Substitutions in a minibinder against a bacterial Trm112 family protein

The target is a bacterial protein of the Trm112 family, possibly just one domain of it, and the binder is a helical miniprotein of 92 residues.

Target sequence: MDRKLLDILCCPTSKHPLALLGSSELDRVNRAIIAGGVVRADGSPQADTIKEGLITRDHKLLYRVDDGIPVLLADEAIATTQIADFAR

Starting binder: SKEKKEKKVEAFAESMYDKLMGGPYDPKDLLRYGREYKNDPKGREIYKMVYEVMRKLAKKEIKKAKKEGDKKRLEKAEEILEVAEEMLKELN

The predicted pose of the binder on its target:
Amino acid sequence: MDRKLLDILCCPTSKHPLALLGSSELDRVNRAIIAGGVVRADGSPQADTIKEGLITRDHKLLYRVDDGIPVLLADEAIATTQIADFAR
Amino acid sequence: SKEKKEKKVEAFAESMYDKLMGGPYDPKDLLRYGREYKNDPKGREIYKMVYEVMRKLAKKEIKKAKKEGDKKRLEKAEEILEVAEEMLKELN
């Protein structure tokens, strides 16, 4: 995803800025997805690994990017509490 | 599916619209993003859909801002509409 787009995107719930997940954070997210048990805000499972993700400034919620489209739907947000060692 | 893609694109466009309306950002920055995907068929399709949503949102806001007498929101929404219409012409 074009990093310049981050300047004009916001969290669908808080309207606050989003940042791109770094490679280390993305690896942790994908390891948790592969291990199973990661659910979206609507309770549906996140079964597929993600190639890119966006995260809130407080690092509590992430949103996947599918085929270059940020999935900025509150129902599809992923809480980072489900991801071991995420803040590291 | 086409309906799931449309929903994702709509949310994406709404996020951009909310950011532009709520902050100090220049709507003309949208021209840069649309033009970068002119020769990428997938990106071109996505951004056509984005600008269609932006046009719809801007038209709705123009009506609301006129009724409320909110000159700053009206001016911003008119600028977003102008950019969206320009980009829809360029990407067709």

The target's site has two parts. One runs from Met1 through a short helix bearing Leu5 and Ile8, then on to Cys10, Lys15 and Pro17. The other is a loop, hydrophobic from Ile69 to Leu73, with Arg64 and Asp66 alongside. Every structure and binding effect described here is computed rather than measured. Each variant is made from the current lead, initially the starting binder, and compared with it.

The first variant combines Asp18 to Gly with Arg32 to His. Asp18, in the binder's first helix, forms a salt bridge with target Lys15, while Arg32, in the second, has no steady contact. The pair leaves the predicted hold on the target looser, with no reliable placement of the binder. Glycine gives up the charge and favors helices poorly, but the two substitutions cannot be judged separately.

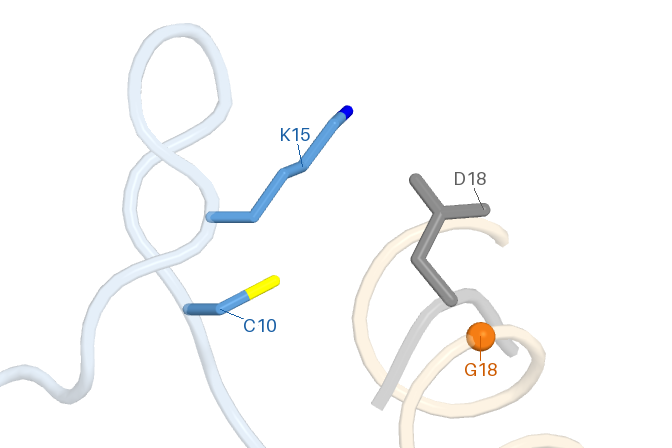
Binder Asp18 to Gly near target Cys10 and Lys15, with the old side chain gray, the new one orange and target residues blue. Each close-up shows one of several predicted models, with close polar atoms joined by dashes; the discussion ignores those that don't recur across predictions.

Lys7, in the first helix, lies against target Leu73 and is changed to Met. This substitution loosens predicted binding, and the docking becomes uncertain. Methionine might seem a natural partner for leucine, but lysine may suit the spot by offering a hydrocarbon stem with a water-friendly tip.

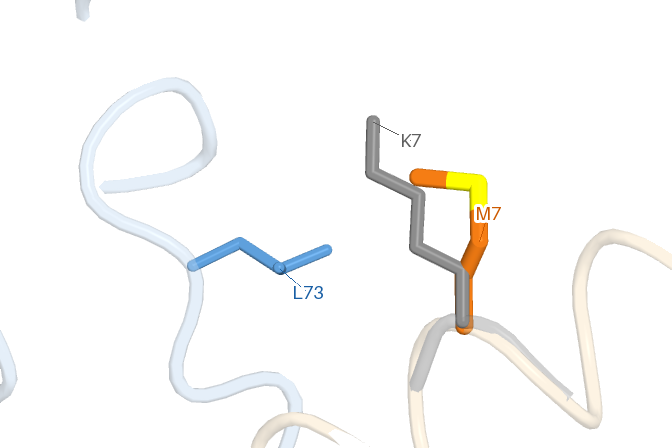
Binder Lys7 to Met beside target Leu73.

Glu36, in the second helix, sits near the like charge of target Asp2. As a result of Glu36 to Asp, predicted affinity is neither gained nor lost. The shorter side chain keeps the same charge near Asp2, so little changes chemically.

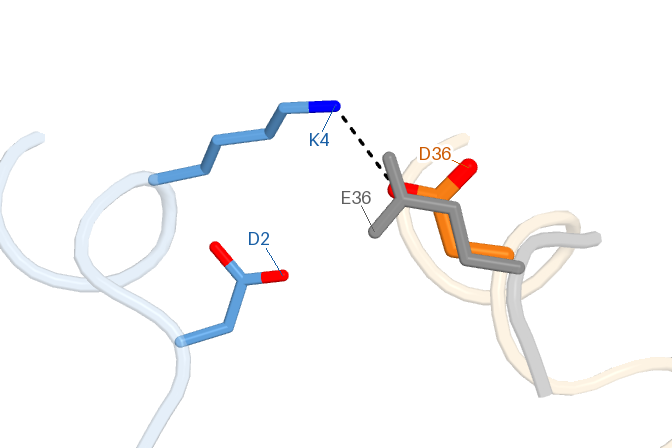
Binder Glu36 to Asp near target Asp2 and Lys4.

Next comes Lys7 to Trp, again at the contact with target Leu73. Predicted affinity declines sharply, and no dependable complex emerges. Both hydrophobic replacements lose, which suggests the charge is useful, and the rigid indole may also be hard to accommodate.

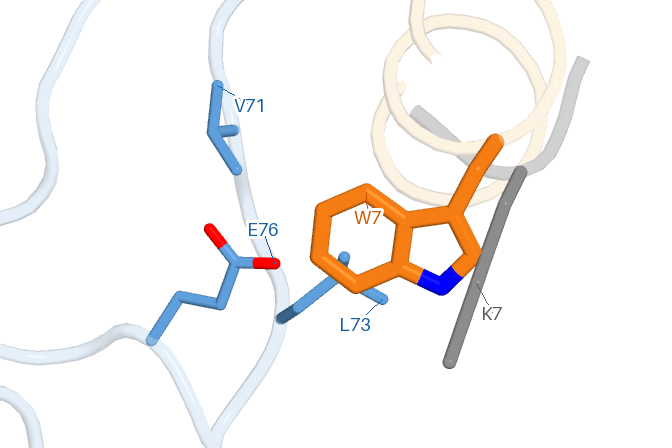
Binder Lys7 to Trp, laid onto the earlier design's pose, with target Val71, Leu73 and Glu76.

Phe12 to Ile and Met16 to Tyr come together in the first helix. Phe12 nestles against target Leu9, Ile69 and Pro70, and Met16 against Ile8. They leave the modelled hold far looser and the binder's position unresolved. Isoleucine probably cannot fill the ring's space, and tyrosine may crowd Ile8; either could be responsible.

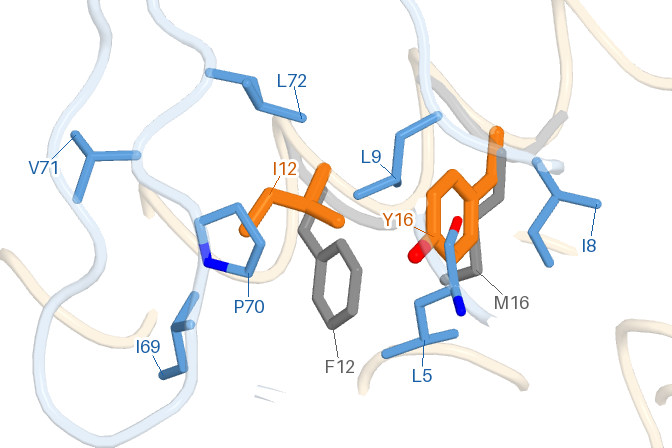
Binder Phe12 to Ile and Met16 to Tyr, laid onto the earlier design's pose, with target residues including Ile8, Leu9, Ile69 and Pro70.

Ser15, also in the first helix, hydrogen-bonds to the backbone of target Cys10. Introduced into the current lead, Ser15 to Asp greatly loosens predicted binding. The model finds no convincing arrangement. The spot seems to suit a small neutral hydroxyl, whereas a charged group would be costly to strip of water.

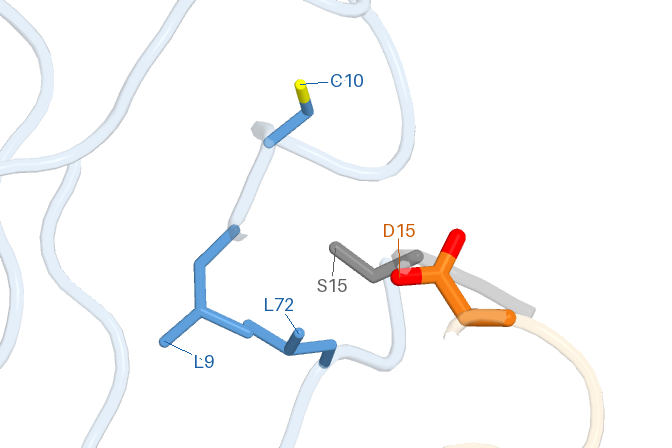
Binder Ser15 to Asp with target Leu9, Cys10 and Leu72.

Arg32 to Lys is paired with Tyr33 to Trp in the second helix, where Arg32 has no steady partner and Tyr33 rests on target Lys4 and Leu5. Predicted affinity is neither gained nor lost. Lys32 stays unengaged, while Trp33 meets Leu5 and Ile8, apparently trading one set of contacts for an equivalent one.

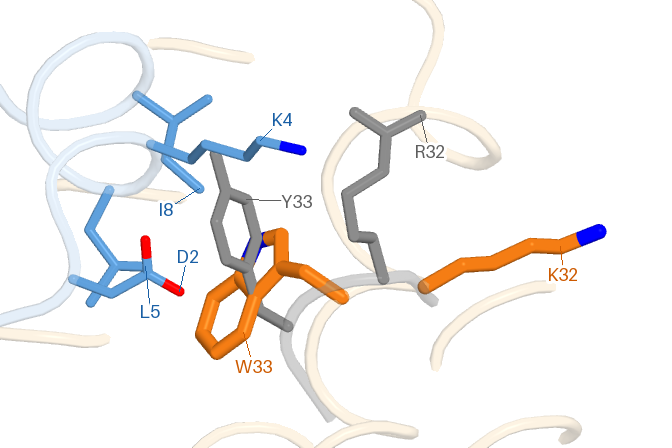
Binder Tyr33 to Trp and Arg32 to Lys with target Asp2, Lys4, Leu5 and Ile8.

Glu36 to Arg reverses the charge facing target Asp2. For this variant, computed affinity holds steady. Arg36 forms a salt bridge with Asp2 but approaches the positive target Lys4, with which binder Tyr33 loses contact. These effects may cancel, or charge at this position may simply count for little.

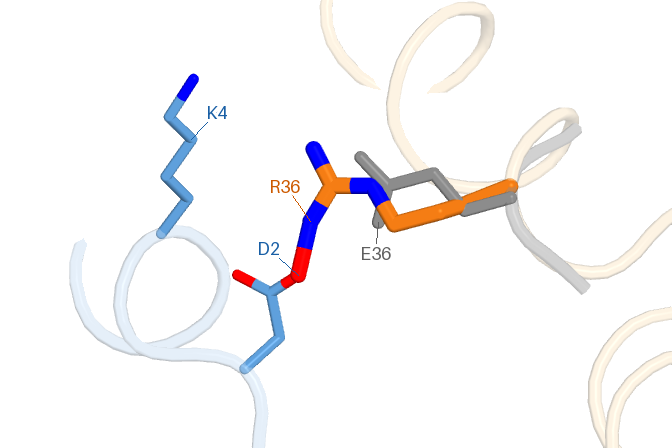
Binder Glu36 to Arg near target Asp2 and Lys4.

Ala11 to Ser accompanies Tyr33 to Gly. Ala11, in the first helix, tucks against target Leu72 and Leu73, and Tyr33 covers Lys4 and Leu5. The predicted hold becomes far looser, with no trustworthy docking. Serine brings polarity to a greasy spot, and glycine removes a whole side chain from a helix, so both are plausible causes.

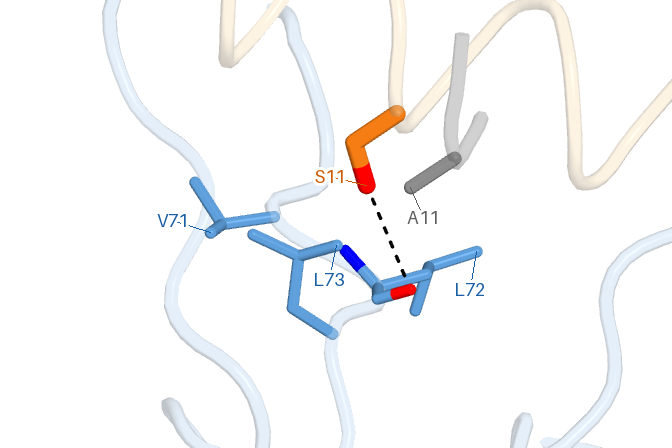
Binder Ala11 to Ser with target Val71, Leu72 and Leu73.

Val9 to Ala and Ser15 to Lys alter the first helix's contacts with target Ile69 and the Cys10 backbone, respectively. Together they loosen predicted binding and leave the complex ill-defined. A second charged residue faring poorly at position 15 fits a preference for serine, though trimming Val9 may contribute.

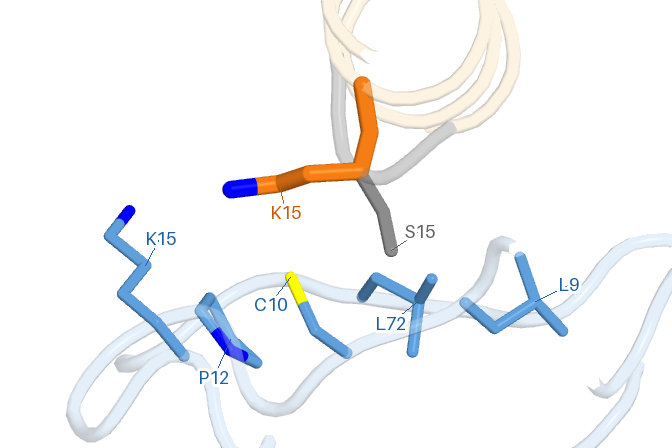
Binder Ser15 to Lys with target residues including Leu9, Cys10 and Lys15.

Lys5 to Arg is combined with Ile46 to Tyr. Binder Lys5, in the first helix, only grazes target Ile69, while Ile46 leans on it from the third helix. Predicted affinity is lost, and the binder's placement is doubtful. Tyrosine may be too bulky here, but its effect is not isolated.

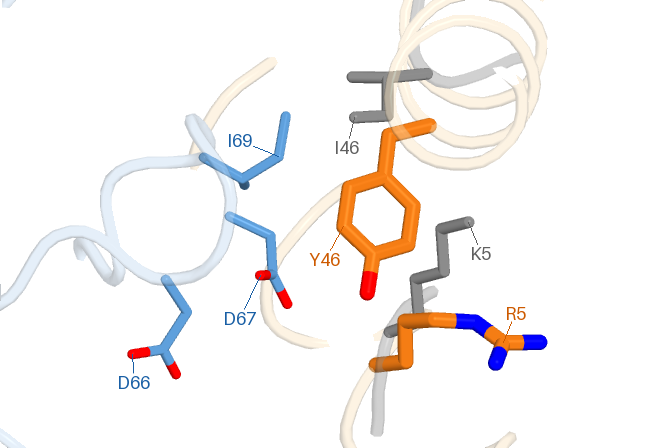
Binder Ile46 to Tyr and Lys5 to Arg with target Asp66, Asp67 and Ile69.

Tyr33 to Ile replaces the ring lying on target Lys4 and Leu5. Predicted affinity improves, and this variant becomes the current lead. Ile33 contacts Leu5 and Ile8. Tryptophan reaches the same residues without a gain, so the advantage probably lies in how a compact aliphatic side chain fits them.

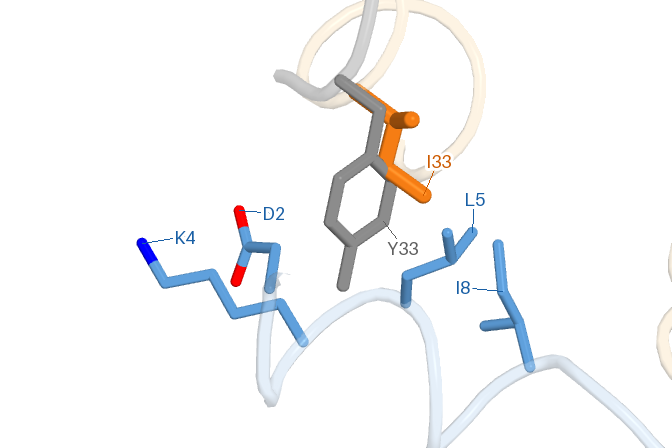
Binder Tyr33 to Ile with target Asp2, Lys4, Leu5 and Ile8.

Lys19 to Arg and Tyr25 to Gln follow. Lys19, in the first helix, touches target Ile8, and Tyr25, in the following loop, has no lasting contact. They leave the predicted hold tighter, and both join the current lead. Arg19 hydrogen-bonds to the backbone of target Asp7 and lies along Ile8, Leu9 and Cys10. Gln25 brushes Asp7, and Ile33 picks up target Lys4. Arginine's broad, hydrogen-bonding tip is an attractive explanation, but neither substitution is tested alone.

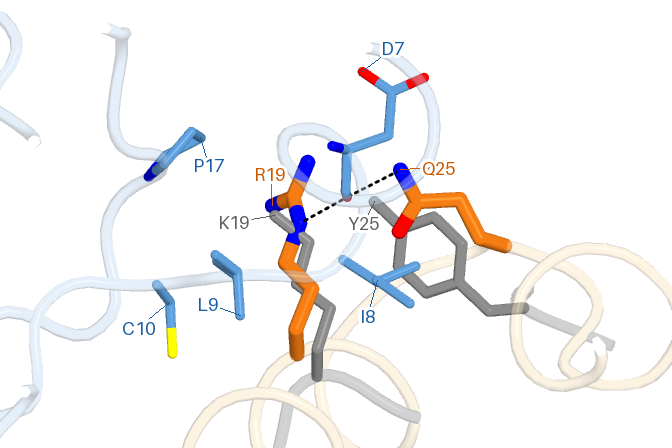
Binder Lys19 to Arg and Tyr25 to Gln with target Asp7, Ile8, Leu9, Cys10 and Pro17.

Val9 to Arg comes with Tyr37 to Leu. Val9 rests on target Ile69, and Tyr37, in the second helix, skims Asp2. The pair greatly loosens predicted binding. Arg9 still meets Ile69, but Leu37 has no steady contact. Binder Lys5 loses Ile69 and Phe12 loses target Leu5, while Met16 gains Leu9 and Tyr47 gains Leu5. A charge beside hydrophobic Ile69, or the missing tyrosine, may disturb the fit.

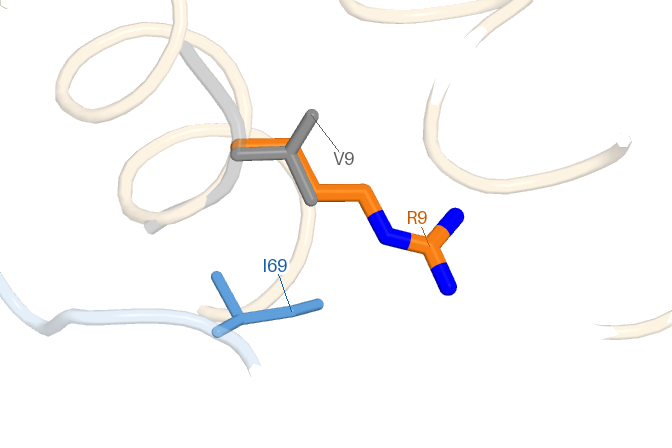
Binder Val9 to Arg beside target Ile69.

Asp18 to Ser and Ile46 to Gln change the residues that bridge to target Lys15 and lean on Ile69. As a result, predicted affinity is lost. Ser18 has no steady partner. Gln46 keeps Ile69 and hydrogen-bonds to the Asp66 backbone, but binder Lys5 and Val9 leave Ile69 as Lys8 moves onto it. The new bond and other shifted contacts apparently cannot offset the lost salt bridge, the altered packing, or both.

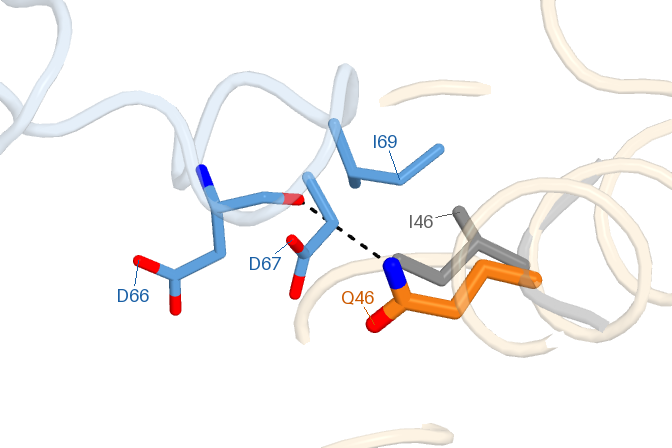
Binder Ile46 to Gln, with the old binder laid onto the new pose, beside target Asp66, Asp67 and Ile69.

Asn39 to Lys, in the second helix, and Arg73 to Ala, in the fourth, involve residues with no steady target contact. Predicted affinity improves, and the current lead takes on both. Neither new residue engages the target, so direct contacts do not explain the gain. The binder may settle differently: Met16, Gln25 and Asp29 gain target Leu5, Ile8 and Lys4, respectively, while Leu30 leaves Ile8 and Glu36 eases away from Asp2.

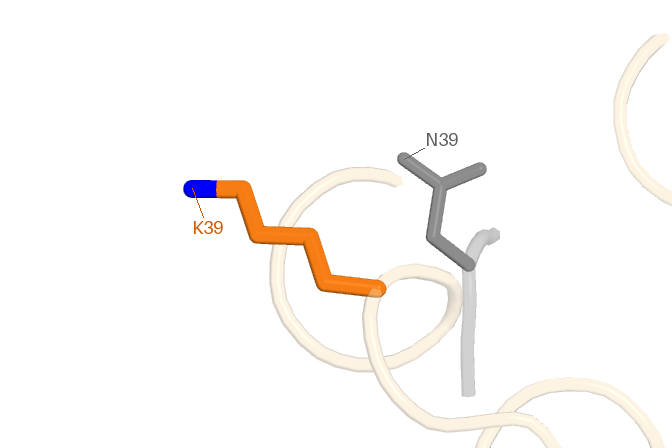
Binder Asn39 to Lys, with no target residue close enough to be drawn.

Glu36 to Lys is tried with Tyr51 to Phe. Glu36 now only grazes target Asp2, and Tyr51, in the third helix, has no steady contact. They leave the predicted hold as it was. Phe51 remains unengaged. Lys36 bridges to Asp2, but binder Arg32 loses its own bridge there and its contact with target Lys4, while Leu30 replaces Leu20 on Ile8. This looks like an even exchange.

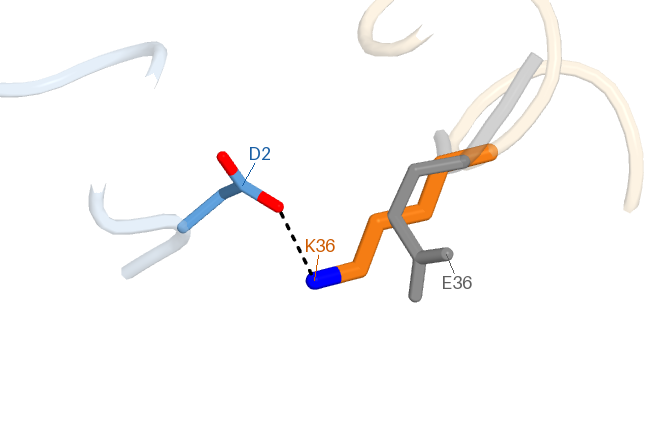
Binder Glu36 to Lys beside target Asp2.

Glu36 to Lys, beside target Asp2, is then paired with Lys4 to Glu, a first-helix binder position with no steady contact. This combination loosens predicted binding. Lys36 again takes Asp2 from Arg32, and Gln25 and Asp29 lose target Ile8 and Lys4, although Arg19, Leu30 and Ile33 add contacts. Since Lys36 is tolerated alongside Phe51, suspicion falls on Glu4, which would have to act indirectly, as it has no target partner.

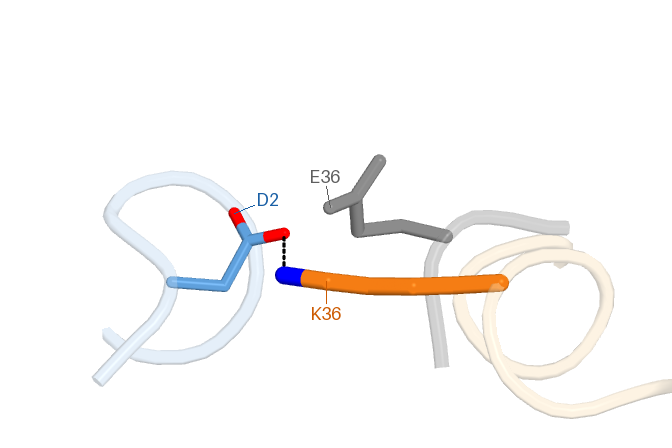
Binder Glu36 to Lys beside target Asp2, in the variant also carrying Lys4 to Glu.

The best design overall carries Tyr33 to Ile, Lys19 to Arg, Tyr25 to Gln, Asn39 to Lys and Arg73 to Ala. It is predicted to bind far better than the starting binder, through a confidently modelled interface.

Final binder: SKEKKEKKVEAFAESMYDRLMGGPQDPKDLLRIGREYKKDPKGREIYKMVYEVMRKLAKKEIKKAKKEGDKKALEKAEEILEVAEEMLKELN

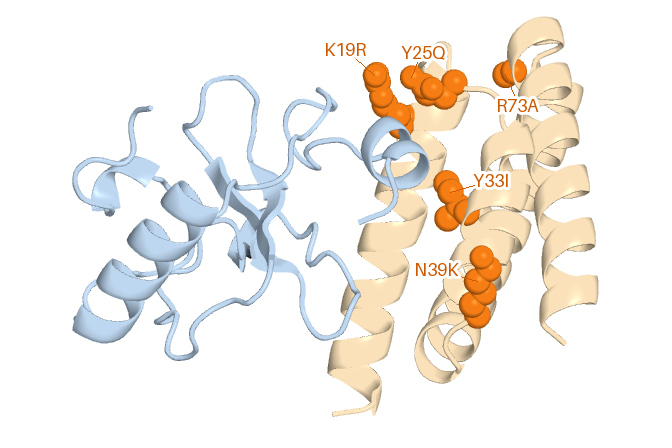
The final complex, with the target pale blue, the binder pale orange and side chains that differ from the start as orange spheres.

The predictions favor a binder that covers both hydrophobic parts of the site with well-fitted side chains. Phe12 spans them, touching target Leu5, Leu9, Ile69 and Pro70. Met16 and the compact Ile33 cover Leu5 and Ile8, Val9 and Ile46 meet Ile69, and little Ala11 sits against Leu73. Of these, only position 33 is tested alone.

Around that core, the favored polar residues are Ser15 and Arg19, bonding to the target backbone at Cys10 and Asp7, and Asp18 opposite target Lys15. The best design also keeps Lys8 bridging to Asp66, and Arg32 and Tyr37 engaging Asp2. Position 7 prefers lysine to methionine or tryptophan.

The predictions argue against a charge at position 15 and, less firmly because the substitutions come in pairs, against glycine at 18 or 33 and polar or bulky replacements around Ile69. A salt bridge from position 36 to target Asp2 brings no predicted gain, so a new charge pair should be weighed against the contacts it displaces.